Shaping a minibinder for an Agrococcus TfoX-domain protein

How can a small protein cover exposed aromatic and sulfur-containing side chains while satisfying the charges and backbone groups around them? That is the problem posed by this site on a TfoX N-terminal domain-containing protein from Agrococcus, where strands and loops mix oily and polar chemistry. All structures and binding outcomes here come from computational prediction, and none has been measured in an experiment.

The target sequence is: MPNRPETLERILAALDPLPIRLQSMFGEHALYCDDRIFAFVCDDTLLLKLVPEAAELTEPLARGEAYPGSKPYGIVEVDRLGDVDWLHETVQTIAATQVPKPRKPSAARSAKPGR

The starting binder, 66 residues long, is: QFKLFGGMTKEQLRKEALKQYKENKDYKNMPKLPKSEKDADKFVVGVAGWMFDEEDFRKKIKKILQ

This is the structural model for those sequences.
């Protein structure tokens, strides 16, 4: 089931001005901050990676699986997108634990918006 | 509850892996294109693993491709 553009736009607006890249993949989407993956968007729902470093920030979230039998992810309900300070702190904390995807040198010179 | 990879056939997974390969040419460490049919499943698992950084997703894709 493809994510609706309205959902993706709402999520991206809540994350502005963090350096976010939205990537279409395998029928859903992934979100990167500074090329560090921190979340997926599945079935119009933002799912955060659960990392120990953000455990207190993500503890109140309901949990969901990306597919039956996967490890759990933190579900960000629509009303939490309005808690911008919490959202940005949580996203940056998760992303900081991740290894950035290395770009080829020639591509880094012309990095485009929305990648 | 959520259905990432849900309902995708082997052929759809292979097509998606090629799409992701083409869209991510600006990055290092993307798995190389398969040279033969026997390498195609390894390529799909490799692309998914590269994109998601989740071992569970690699295991899931291997199951679908078996």
């Amino acid at each position: 089931m493809p994510n609706r553009p309205e959902t993706l736009e709402r999520i991206l607006a809540a994350l502005d001005p963090l350096p976010i890249r939205l990537q279409s993949m395998f029928g859903e989407h992934a979100l990167y901050c500074d090329d560090r993956i921190f979340a997926f968007v599945c079935d119009d729902t933002l799912l955060l990676k659960l990392v120990p470093e953000a455990a207190e920030l993500t503890e109140p979230l309901a949990r969901g699986e990306a597919y039956p039998g996967s490890k759990p992810y933190g579900i960000v309900e629509v009303d939490r997108l309005g808690d911008v300070d919490w959202l940005h702190e949580t996203v940056q904390t998760i992303a900081a634990t991740q290894v950035p995807k290395p770009r080829k040198p020639s591509a880094a010179r012309s990095a485009k918006p929305g990648r | 509850q959520f259905k990432l990879f849900g309902g995708m056939t082997k052929e759809q997974l292979r097509k998606e892996a090629l799409k992701q390969y083409k869209e991510n040419k600006d990055y290092k460490n993307m798995p190389k294109l398969p040279k033969s049919e026997k390498d195609a499943d390894k390529f799909v698992v490799g692309v998914a693993g590269w994109m998601f950084d989740e071992e569970d997703f690699r295991k899931k894709i291997k199951k679908i491709l078996q």

The binder meets the target through three helices and their adjoining loops. Each trial makes one or more substitutions in the baseline, meaning the best binder so far, and is judged against it.

What does Gln20→Leu do in the binder's first helix, where glutamine touches target Met25 and hydrogen-bonds to Gln23 and the Ser24 backbone? It is predicted to improve binding and enters the baseline. Leucine rests against target Gln23, Met25 and Phe26, while binder Lys19 takes over the bond to Ser24 and binder Phe5 pairs backbones with Phe26. The gain probably comes from covering more oily surface without leaving the nearby backbone unpartnered.

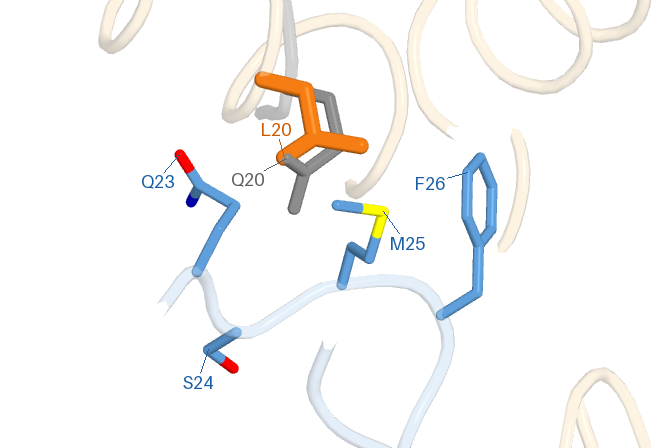
Gln20→Leu beside target Gln23, Ser24, Met25 and Phe26, with the old side chain gray, the new one orange and target residues blue. The close-ups each come from a single predicted structure, whose polar contacts are dashed; the text counts only contacts that most of the models share.

How does Leu20→Val/Phe57→Tyr fare, given that leucine covers target Gln23, Met25 and Phe26, and the third-helix phenylalanine meets target Phe40, Tyr67 and Tyr73? Predicted affinity falls, so the baseline stands. Valine reaches only Met25, and tyrosine keeps Phe40 and Tyr67 but trades packing on Tyr73 for a hydrogen bond. Either the shorter reach or the added hydroxyl could be responsible.

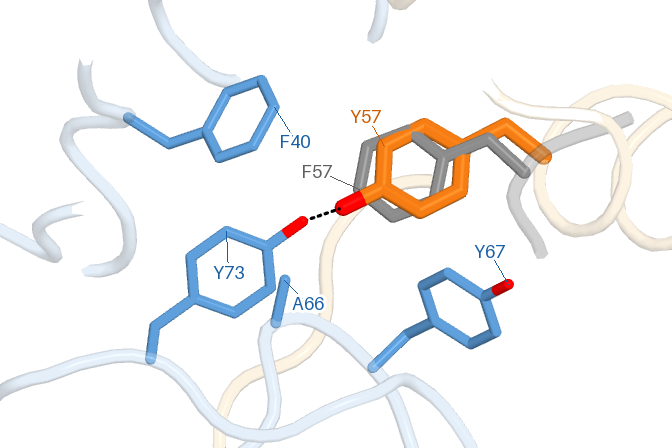
Phe57→Tyr with target Phe40, Ala66, Tyr67 and Tyr73.

Binder Leu13, in the first helix, leans on target Phe26. What follows from Leu13→Arg? Predicted binding is essentially unchanged, and leucine stays. Arginine only grazes the ring, and the binder shifts: its Ala17 meets Phe26, its Asp26 forms a salt bridge with target Lys104, and its Leu4 loses packing. These gains and losses may roughly cancel.

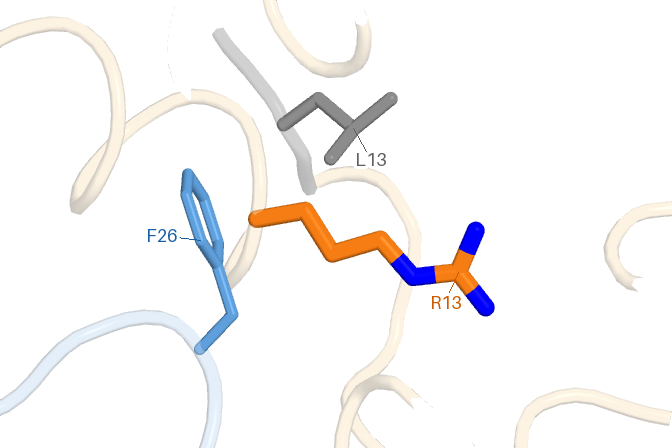
Leu13→Arg with target Phe26.

In the binder's opening loop, Phe5 touches target Phe26 and Tyr67 and shares a backbone hydrogen bond with Phe26. What is the effect of Phe5→Trp? It is predicted to impair binding and is set aside. Tryptophan retains only the packing against Phe26, and neighboring binder Leu4 stops packing against target Phe26 and Ala66. The larger ring seems to disturb the seating of the loop.

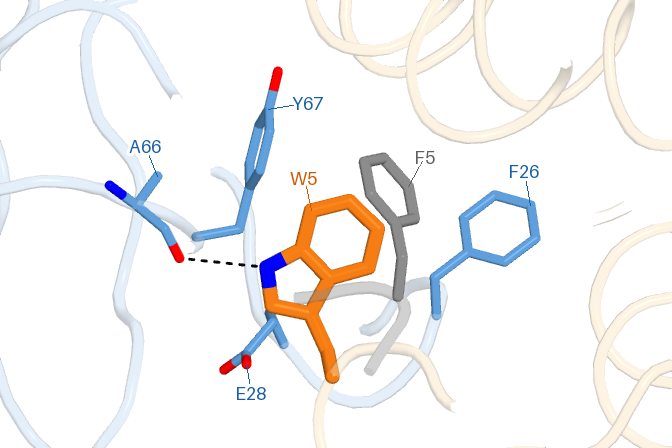
Phe5→Trp with target Phe26, Glu28, Ala66 and Tyr67.

Binder Lys28 lies in a loop along target Pro102, Arg103 and Lys104, while binder Lys60, in the third helix, touches target Tyr67. What happens with Lys28→Ile/Lys60→Ile? Predicted binding is reduced, and both lysines remain. Ile28 keeps the backbone bond to Pro102 but loses Arg103, and Ile60 still meets Tyr67. Long, flexible side chains may follow these surfaces better than branched ones, though neither substitution is tested alone.

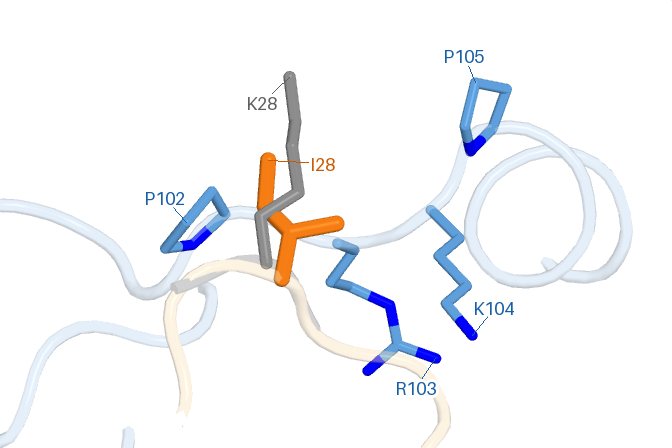
Lys28→Ile with target Pro102, Arg103, Lys104 and Pro105.

What if Lys60→Trp alone replaces the lysine resting on target Tyr67? Predicted affinity falls, leaving the baseline as it is. Tryptophan touches both Tyr67 and target Pro68, but binder Phe5 loses Tyr67 and binder Leu4 loses packing on target Phe26 and Ala66. The extra local contact appears to come at the opening loop's expense.

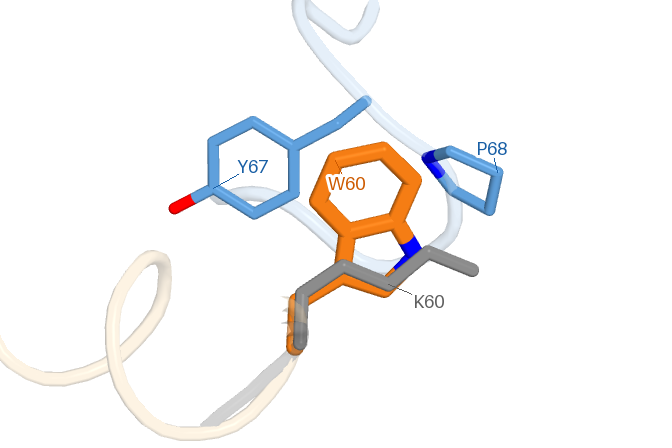
Lys60→Trp with target Tyr67 and Pro68.

Binder Asp53, in the loop after the second helix, forms a salt bridge with target Lys101. How does the design respond to Asp53→Asn? Predicted affinity rises, and asparagine is carried forward. It hydrogen-bonds to Lys101 and settles against target Ile37, although the opening loop gives up some contact with target Phe26. A neutral amide is plausibly easier than a carboxylate to shelter beside a hydrocarbon side chain.

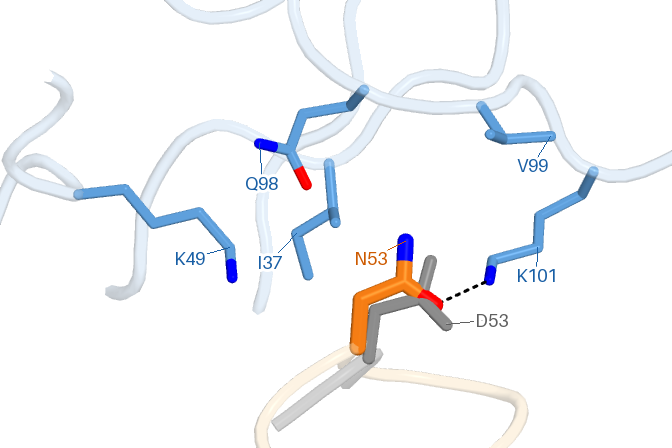
Asp53→Asn with target Ile37, Lys49, Gln98, Val99 and Lys101.

What comes of Leu4→Met/Gly6→Ala in the opening loop, where leucine touches target Glu28 and Ala66 and glycine has no lasting partner? Predicted binding is improved, and both join the baseline. Methionine preserves those contacts, including a backbone bond to Ala66, and also reaches target Phe40. Its flexible chain may fill the space better, or alanine may steady the loop; the trial cannot divide the credit.

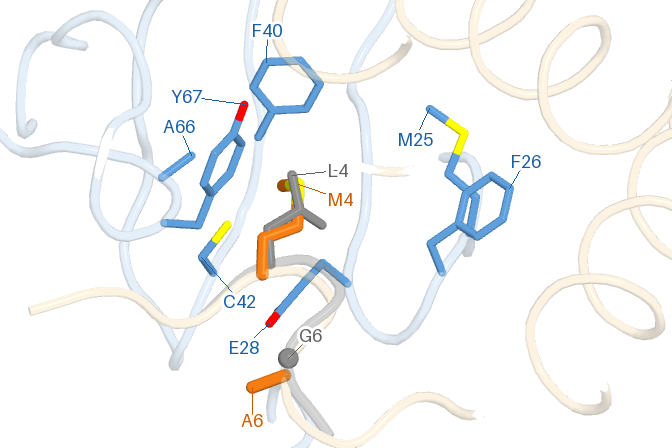
Leu4→Met/Gly6→Ala with target Met25, Phe26, Glu28, Phe40, Cys42, Ala66 and Tyr67.

Binder Phe2 nestles among target Cys42, Asp43, Thr45, Leu47, Glu65, Ala66 and Ile75, and binder Ile61 reaches target Phe26 from the third helix. Where does Phe2→Met/Ile61→Trp lead? Predicted affinity falls sharply, and the pair is dropped. Methionine merely brushes target Met1 and Asp43, while tryptophan finds no stable contact. Both positions lose their packing, so either could account for the damage.

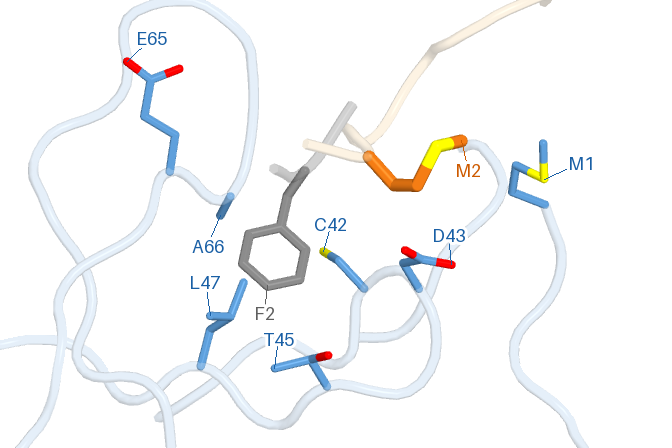
Phe2→Met with target Met1, Cys42, Asp43, Thr45, Leu47, Glu65 and Ala66.

How does Phe52→Met play out in the second helix, where the ring sits against target Met25, Phe26 and Phe40? The substitution is predicted to improve binding and is kept. Methionine has the same partners and the same backbone bond to target Lys49, while binder Glu54 adds packing on target Tyr73 and binder Asp26 on target Ala107. A pliable side chain may fit more comfortably, but the contacts offer no clear explanation.

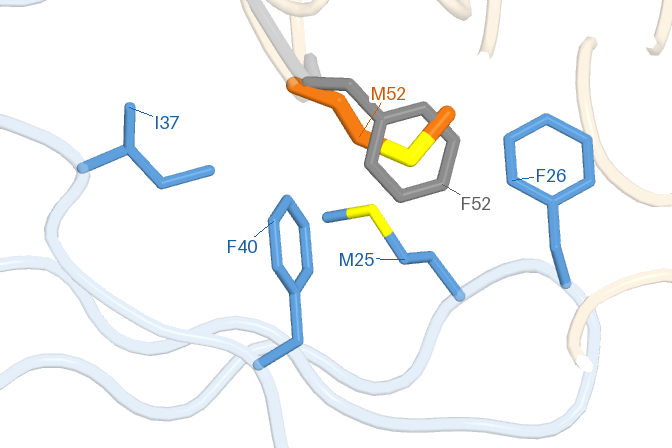
Phe52→Met with target Met25, Phe26, Ile37 and Phe40.

Binder Lys25, in the loop after the first helix, hydrogen-bonds through its backbone to target Lys104. What does the charge reversal Lys25→Asp bring? Predicted binding is greatly reduced, so lysine stays. Aspartate lies against Lys104, but its backbone now bonds to target Pro102, and distant hydrogen bonds to target Ala66 and Ser24 disappear. The loop may be reseating in a way that strains the wider interface, despite the apparently complementary charge.

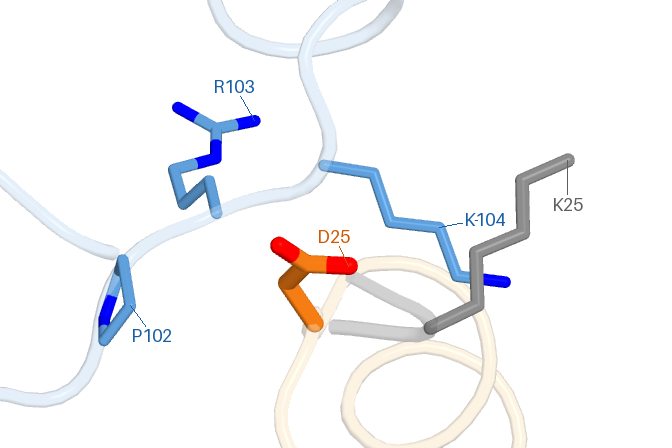
Lys25→Asp with target Pro102, Arg103 and Lys104, the old binder laid onto the new pose.

In the third helix, binder Asp56 bonds through its side chain to the backbone of target Lys71, and through its own backbone to target Tyr67. What results from Asp56→Phe? Predicted affinity falls steeply, and the baseline holds. The ring touches target Tyr67, Ser70, Lys71 and Tyr73 but cannot make aspartate's bond to Lys71. Broader contact apparently fails to repay the loss of a well-placed polar interaction.

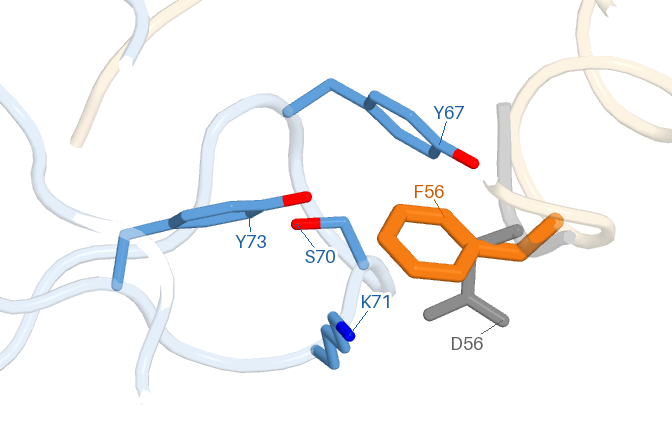
Asp56→Phe with target Tyr67, Ser70, Lys71 and Tyr73.

What about Lys62→Leu, at a third-helix position with no persistent target contact? It is predicted to impair binding severely and is discarded. Leucine also stays clear of the target, yet binder Lys3 and Met4 lose contacts with target Ala66, and binder Met52 parts from target Phe26. Nothing local explains this; an indirect effect on the binder's fold or charge is possible.

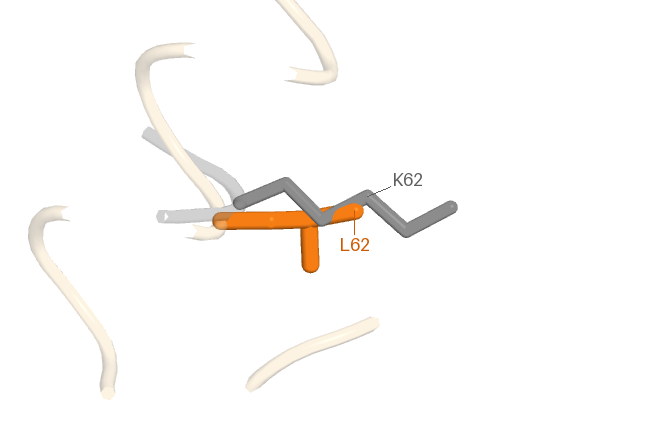
Lys62→Leu, with no target residue near enough to draw.

Binder Glu16, in the first helix, lies against target Phe26 and hydrogen-bonds to its backbone. How does Glu16→Lys compare? Predicted binding is much reduced, and glutamate is retained. Lysine still touches Phe26 but makes no such bond, and binder Lys19 loses its bond to target Ser24. The backbone here probably needs a hydrogen-bond acceptor, which lysine's side chain cannot supply.

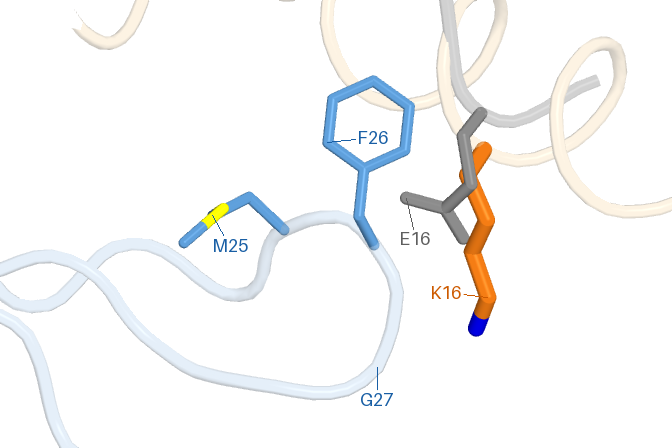
Glu16→Lys with target Met25, Phe26 and Gly27.

What does Phe2→Leu do by itself, in the target patch that includes Cys42, Leu47, Ala66 and Ile75? Predicted affinity falls a long way, so phenylalanine remains. Leucine only skims target Glu28 and Asp43, and binder Lys3 loses its backbone pairing with Ala66. Since methionine also fails to occupy this patch, the broad, flat ring seems to anchor the loop in a way that hydrophobicity alone does not.

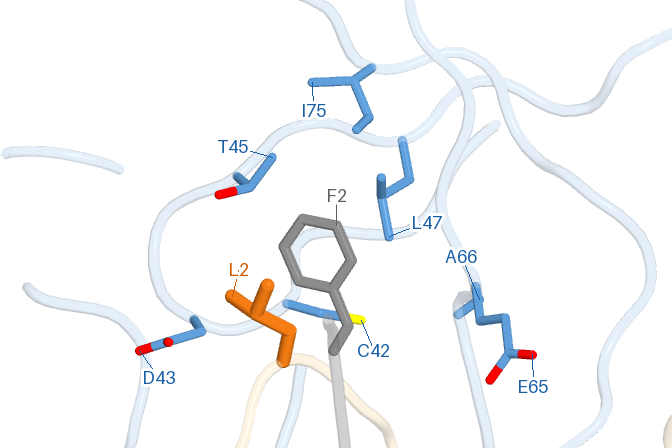
Phe2→Leu with target Cys42, Asp43, Thr45, Leu47, Glu65, Ala66 and Ile75.

From the loop before the third helix, binder Glu54 forms salt bridges with target Lys49 and Lys71, hydrogen-bonds to Tyr73 and lies against Phe40, Lys49 and Tyr73. What is the effect of Glu54→Asp? It is predicted to impair binding strongly and is not adopted. Aspartate keeps the salt bridges but loses the packing and the bond to Tyr73. Glutamate's extra methylene likely supplies the reach needed to serve all these partners.

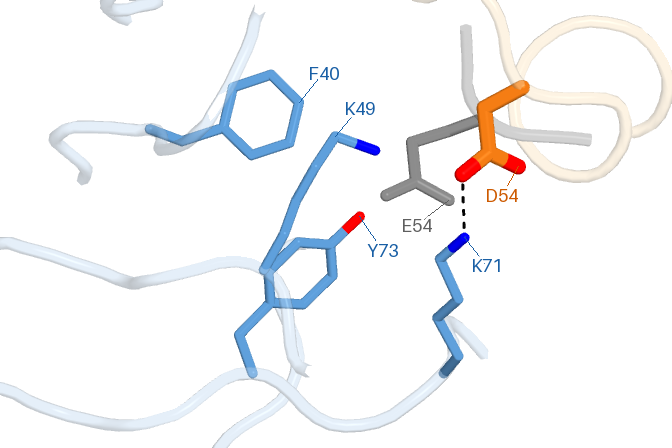
Glu54→Asp with target Phe40, Lys49, Lys71 and Tyr73.

The best design overall carries Leu4→Met/Gly6→Ala/Gln20→Leu/Phe52→Met/Asp53→Asn. Its predicted binding is greatly improved over the start, and its interface is modelled with confidence.

Its sequence is: QFKMFAGMTKEQLRKEALKLYKENKDYKNMPKLPKSEKDADKFVVGVAGWMMNEEDFRKKIKKILQ

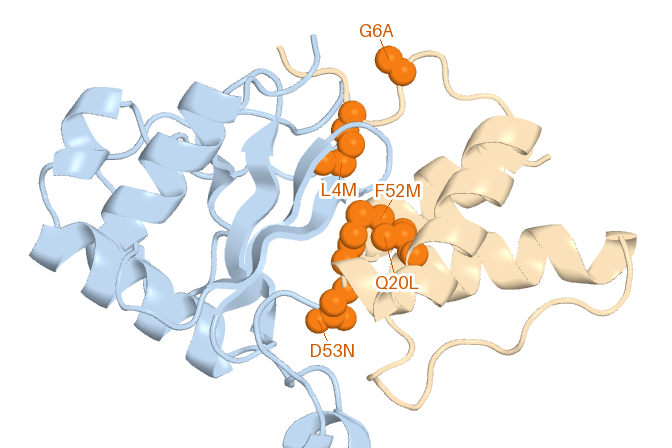
The whole final complex, with the target pale blue, the binder pale orange and side chains that differ from the start as orange spheres.

What, then, does this target want from a binder? The predictions favor nonpolar cover over target Met25, Phe26 and Phe40, supplied by binder Leu20, Met52 and Phe5, along with Met4, which is tested only together with Ala6. They also favor phenylalanine at binder position 2, seated in the patch around target Cys42 and Leu47. Binder Phe57 meets the target's aromatic cluster, and binder residues 25 to 28 follow target Lys101 to Lys104, largely through backbone bonds and packing.

Around this core, the predictions favor precisely placed polar groups on the binder: Glu16 and Asp56 to accept bonds from the target's backbone, neutral Asn53, and the full length of Glu54. They argue against tryptophan at binder positions 5 and 60, an aliphatic side chain at 2, aspartate for Lys25 and leucine for Lys62. Added bulk or a seemingly matched charge is best avoided where it displaces existing backbone bonds or loosens the opening loop from target Ala66.